# Side-chain swaps in a minibinder against a putative nickel-responsive regulator

The target is a putative nickel-responsive regulator from bacteria: MSDLTRASIAVDAELLERFDAWISNSGHSNRSEALRDLIRQRLASEEWEQAQNAVATVTLVYDHHKRGLSKELEDVGHIHHHAIIASMHVHLDHDTCLEVITLRGAPADLKHVADHLIGMKGVLFGQAVYSALPNASTEHTTGHSHP

The starting design is a 74-residue minibinder: NNPGEKLELKGTLDIEKDGKKKRIVYPKRPPASLEQEVIDFIIRQFANAQQMMKEWYEARGYTVKASRSIRRIN

Folding the sequences together gives this model.
Amino acid sequence: MSDLTRASIAVDAELLERFDAWISNSGHSNRSEALRDLIRQRLASEEWEQAQNAVATVTLVYDHHKRGLSKELEDVGHIHHHAIIASMHVHLDHDTCLEVITLRGAPADLKHVADHLIGMKGVLFGQAVYSALPNASTEHTTGHSHP
Amino acid sequence: NNPGEKLELKGTLDIEKDGKKKRIVYPKRPPASLEQEVIDFIIRQFANAQQMMKEWYEARGYTVKASRSIRRIN
């Protein structure tokens, strides 16, 4: 939590009343908190659309005995070896495994890999979480620190 | 700040049901990336995964104690 800057907005009374009702039902404690969260959500969506590089975590809960799934996970590991930056595998019980794979790459590539894994037969639960990385090469190519 | 440093992420679940105890230790492949944003993302996702595992076992009648550590290597 860094600096906060005061700002004022003009909003139609009826629209604001509806927003306040939504705030009351959403668990936010005030307008400022709710607005900051909405701003963050919108900006994160735009960062994803413009990103040249990103990270993703794919979480799978799957039937360990389902033919082909363990092989496909090994194949992804071999094919995308440079892309995988962290992984976790847990035998939850006799039949069920949890796999969590974090990858770095271009957003479209990450989406393709995640969609493929989540859609495989034997996956009981699949989820991907994505985060855009800054386009740091733009700052790096300007080449100067500014004290 | 030293972007070349390696970090070790380790999680442990100690689960118990009907007097039987088990310890689950993870991950098997520590993170390789050094950018702070990526490290923060990985830490959040490991925490989310740990919470999922805890809920999975508790729904099945287990008592769960969970811990997580981050250590600088070398």

The site is a largely hydrophobic β-sheet surface, including target Val55, Ala86, Met88, Val90 and Leu92, with charges at Asp93 and Arg104. The binder covers it with a helix, its second strand and the loop between them. All structures and binding effects described here are computed, not measured. Each mutant is compared with the parent, the best design so far.

## Lys28Tyr

Lys28, on the binder's second strand, only grazes target Ser87. With tyrosine, predicted binding is much stronger, and this mutant becomes the parent. The ring rests on target Ala86, and this nonpolar contact probably outweighs the packing lost by binder Phe41 and Ile42.

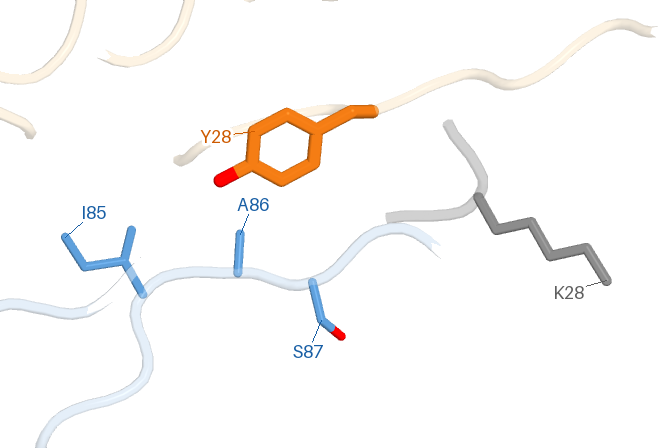
Lys28Tyr, with the old side chain gray, the new one orange, and target Ile85, Ala86 and Ser87 blue. In every panel, a dashed line is a polar contact in that particular model; a bond that most other predictions lack is treated as absent in the text.

## Met53Ile

Met53, in the binder's helix, lies against target Val90, Leu92 and Leu98. The mutant ranks about the same, so the parent stays. Isoleucine reaches the same residues, suggesting that either hydrophobic shape suits this patch.

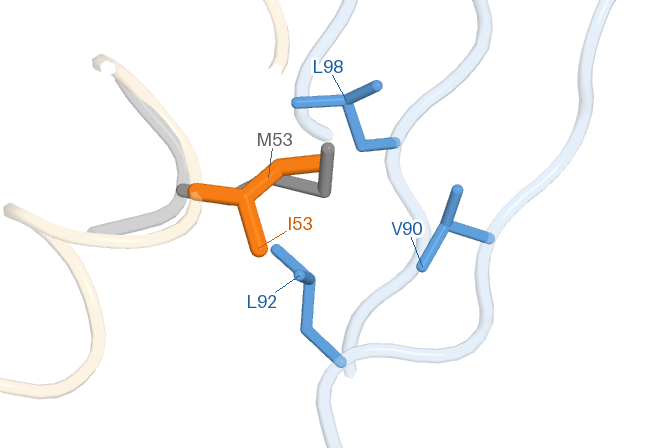
Met53Ile beside target Val90, Leu92 and Leu98.

## Pro31Lys

Binder loop residue Pro31 has no lasting target contact. Computed binding hardly moves, and proline is retained. Lysine packs against target Ile85 and hydrogen-bonds to the backbone there and at Ile84, but binder Leu34 loses its packing on Ile85, perhaps cancelling the gain.

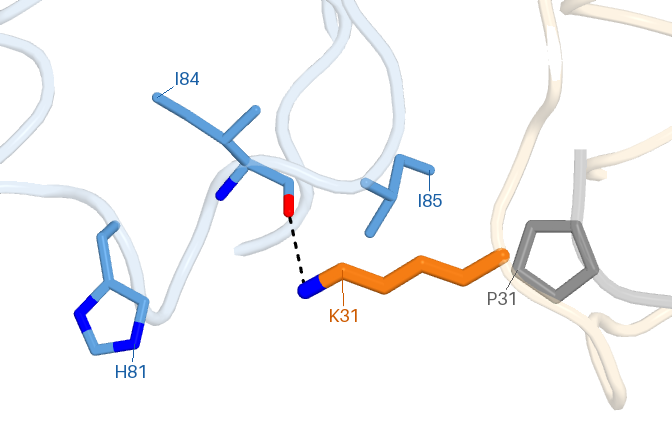
Pro31Lys with target His81, Ile84 and Ile85.

## Glu37Lys/Trp56His

In the helix, Glu37 brushes target Leu133 and Pro134, while Trp56 covers target Leu92, Asp93 and Thr96. The calculation disfavors the pair. Lys37 hydrogen-bonds to the target's Ala132 backbone and His56 to its Asp93, but binder Met53 leaves target Leu98. The polar gains may not repay the lost packing.

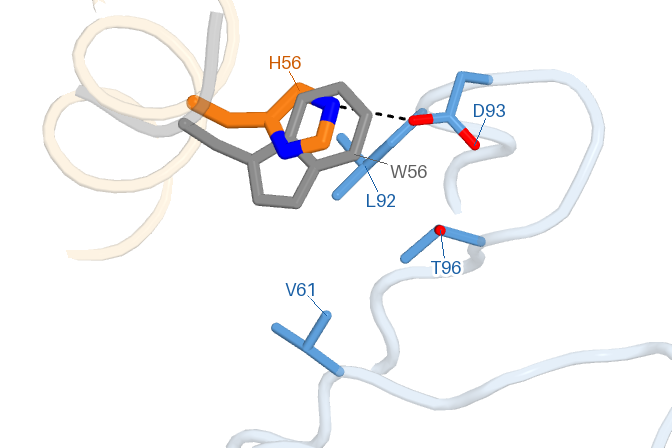
Trp56His among target Val61, Leu92, Asp93 and Thr96.

## Tyr28Gly

The parent's Tyr28 sits on target Ala86. Glycine is predicted to weaken binding. It makes no stable contact, and although binder Phe41 and Ile42 gain packing, the strand seems to need a side chain here. Glycine may also loosen the strand itself.

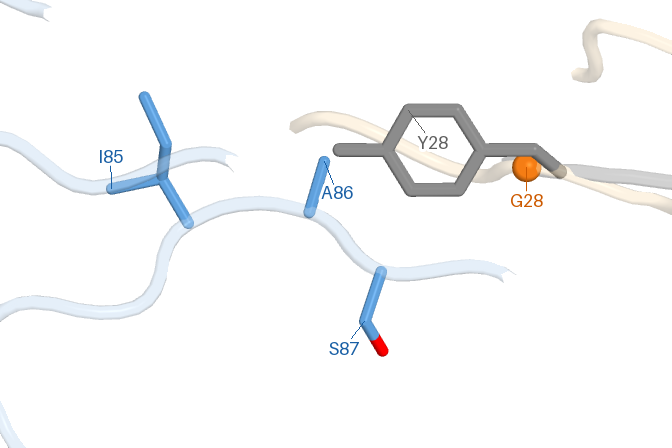
Tyr28Gly opposite target Ile85, Ala86 and Ser87.

## Ala49Leu/Tyr57Leu

Helix residue Ala49 scarcely reaches target Met88 and Val100, while Tyr57 packs against target Leu92 and hydrogen-bonds to its backbone. Computed binding goes down sharply. Leu49 meets target Met88, Leu98 and Val100, but Leu57 loses the hydrogen bond and most of the contact. That loss is a plausible cause, though crowding at position 49 cannot be excluded.

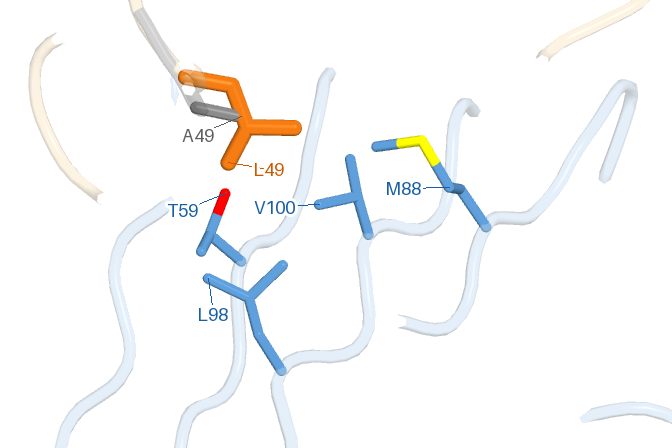
Ala49Leu facing target Thr59, Met88, Leu98 and Val100.

## Glu35Gln/Gln45Tyr

Glu35, in the binder's loop, forms a salt bridge with target Arg104, and helix residue Gln45 touches target Thr57 and Val129. This mutant ranks far worse. Tyr45 keeps those contacts and hydrogen-bonds to target Gln41, whereas neutral Gln35 gives up the bridge. The missing charge may be responsible, or the ring's bulk.

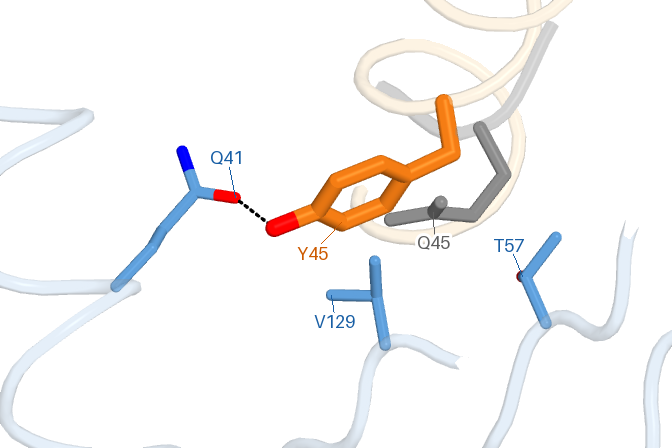
Gln45Tyr with target Gln41, Thr57 and Val129.

## Tyr28Met/Ile73Val

Binder Tyr28 contacts target Ala86, while Ile73, on the third strand, has no steady partner on the target. The calculation favors this mutant, which becomes the parent. Met28 spans target Ala86, Ser87 and Met88, and binder Phe41 gains target Tyr130. Since Val73 stays out of contact, the flexible methionine is the likelier contributor, though it is not tested alone.

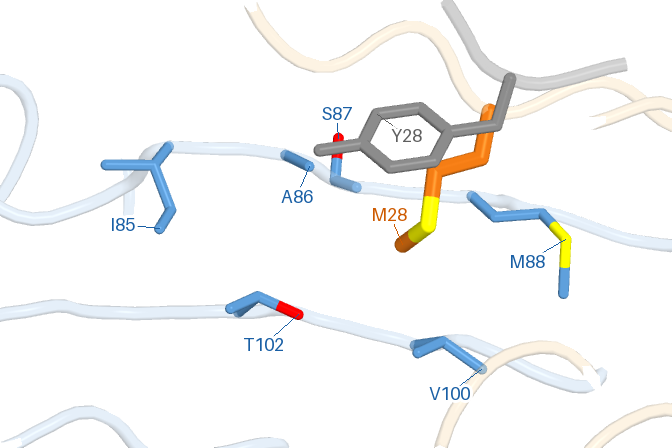
Tyr28Met near target Ala86, Ser87 and Met88.

## Tyr26Ile/Pro30Gln

Tyr26, on the second strand, lies over target Met88 and Val90, and loop residue Pro30 skims target Ile85 and Ala86. Predicted binding is much weaker. Ile26 keeps the same partners and Gln30 has none, so the contacts do not explain so large a fall.

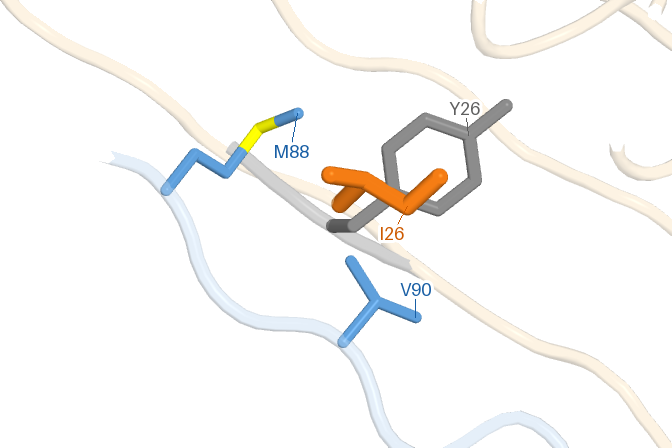
Tyr26Ile over target Met88 and Val90.

## Val38Ser

Val38, early in the helix, packs against target Val55 and Leu133. The ranking is essentially unchanged, and valine stays. Serine keeps only Val55, while binder Pro30 settles on target Ala86. A small, neutral polar group appears tolerable here.

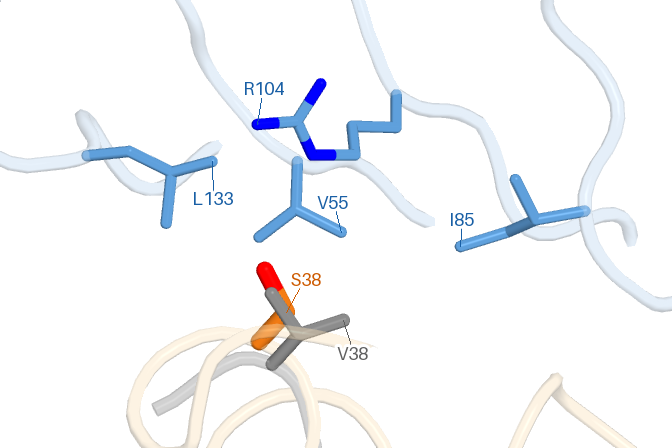
Val38Ser among target Val55, Ile85, Arg104 and Leu133.

## Pro30Tyr/Leu34Val

Both binder loop residues lightly touch target Ile85, and Pro30 also grazes Ala86. The calculation is indifferent, leaving the parent in place. The replacements make equally faint contacts, suggesting that these side chains add little directly.

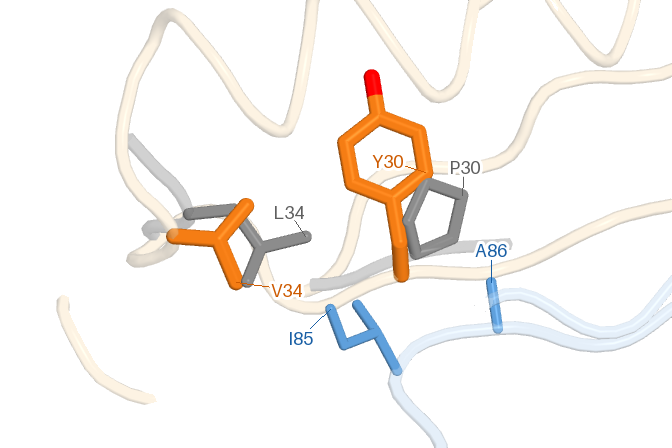
Pro30Tyr/Leu34Val beside target Ile85 and Ala86.

## Met52Tyr

Helix residue Met52 rests on target Thr59 and Phe125. Computed binding holds level, and the swap is not kept. Tyrosine retains Phe125 and trades Thr59 for target Val61 and Leu98, apparently an even exchange of packing.

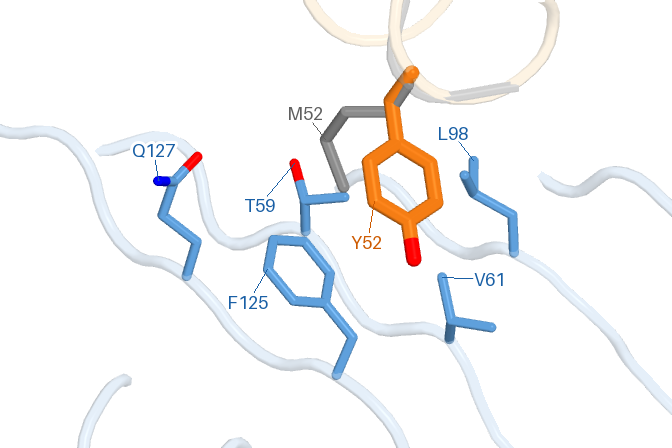
Met52Tyr with target Thr59, Val61, Leu98 and Phe125.

## Pro30Phe/Trp56Ser

Binder Pro30 sits at the fringe of target Ile85 and Ala86, and Trp56 covers target Leu92, Asp93 and Thr96. The mutant ranks alongside the parent without replacing it. Ser56 loses those contacts, but Phe30 packs against target Ala86 and binder Arg60 forms a salt bridge with target Asp93, possibly compensating.

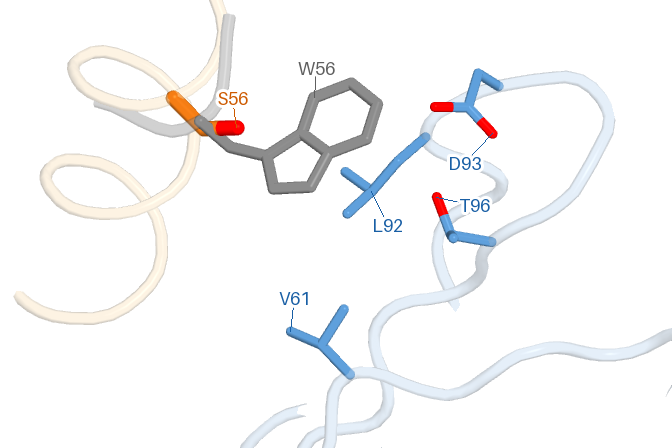
Trp56Ser near target Val61, Leu92, Asp93 and Thr96.

## Glu35Asp/Trp56Ser

Here the same tryptophan swap accompanies a shortening of binder Glu35, the partner of target Arg104. Predicted binding is weaker. Neither new residue holds a contact, and binder Met52 leaves target Thr59, although the Arg60 bridge appears again. Comparison with the previous mutant suggests that the cost lies in aspartate's shorter reach, though Phe30 is also absent.

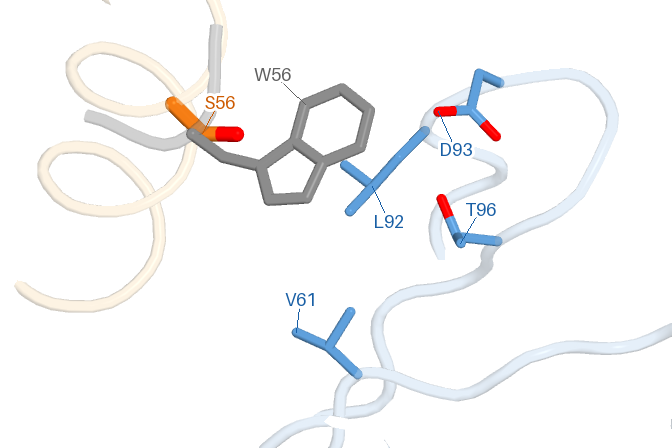
Trp56Ser in this pairing, with target Val61, Leu92, Asp93 and Thr96.

## Pro31Val/Val38Asp

Binder Pro31 just reaches target Ile85, and Val38 contacts target Val55 and Leu133. Computed binding goes down. Val31 packs against Ile85, while Asp38 takes target Arg104 away from binder Glu35, and binder Met28 and Met53 lose some packing. The mutant seems to sacrifice hydrophobic contact merely to exchange one salt bridge for another.

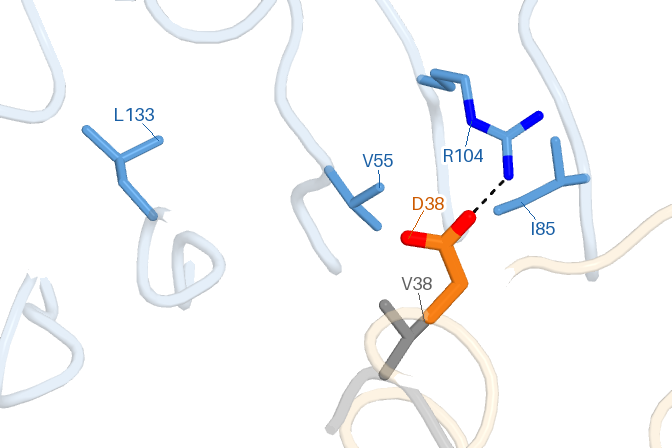
Val38Asp among target Val55, Ile85, Arg104 and Leu133.

## Phe41Trp/Gln45Val

In the helix, Phe41 spans target Val55 to Thr57 and Val129 to Ser131, while Gln45 meets target Thr57 and Val129. Predicted binding is about the same, so the parent stands. Trp41 keeps target Val55 and Ala56, Val45 keeps Thr57, and both reach Thr102. New packing elsewhere, including on target Met88, may offset the lost contacts.

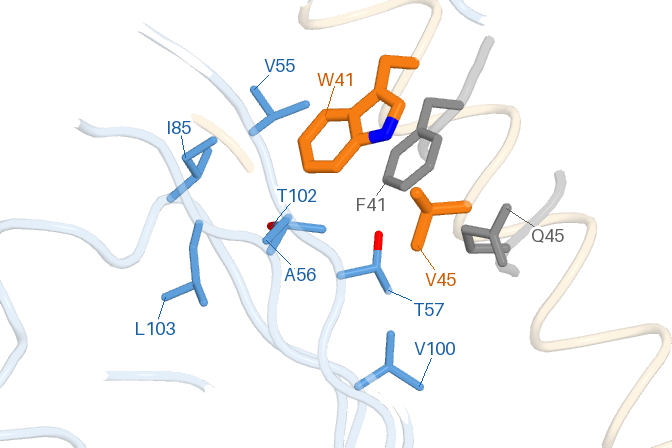
Phe41Trp/Gln45Val against target Val55, Ala56, Thr57 and Thr102.

## What the target wants from a binder

The best design carries Lys28Met/Ile73Val and ranks far better than the start: NNPGEKLELKGTLDIEKDGKKKRIVYPMRPPASLEQEVIDFIIRQFANAQQMMKEWYEARGYTVKASRSIRRVN

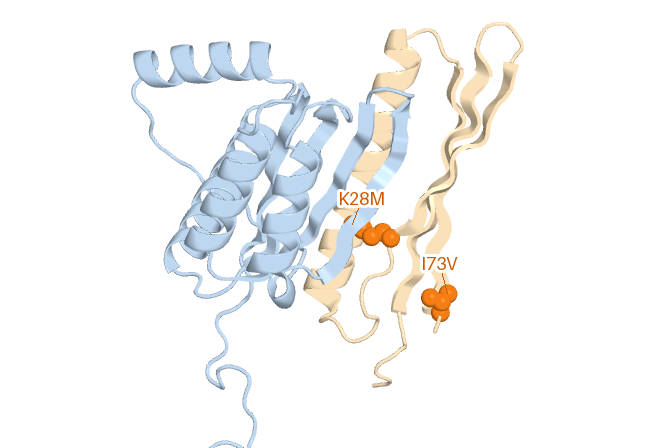
The final complex, with the target pale blue, the binder pale orange and side chains that differ from the start as orange spheres.

The predictions favor broad hydrophobic coverage of the target's sheet. The clearest preference is at binder position 28, where tyrosine outranks lysine and glycine, and methionine, paired with Val73, does better still. Binder Tyr26 covers target Met88 and Val90, while binder Phe41, Met52, Met53 and Trp56 supply much of the helix's packing. Positions 52 and 53 each accept another hydrophobic shape, and Phe41 and Trp56 are replaceable in certain pairings.

The favored designs also keep polar anchors: a glutamate at binder position 35, long enough to reach target Arg104, and a tyrosine at 57 that hydrogen-bonds to the target's Leu92 backbone. The predictions argue against removing these anchors, replacing binder Tyr26 with isoleucine, or placing a competing acid at position 38. Each of those cautions rests on paired swaps, so the share owed to any single residue remains an inference.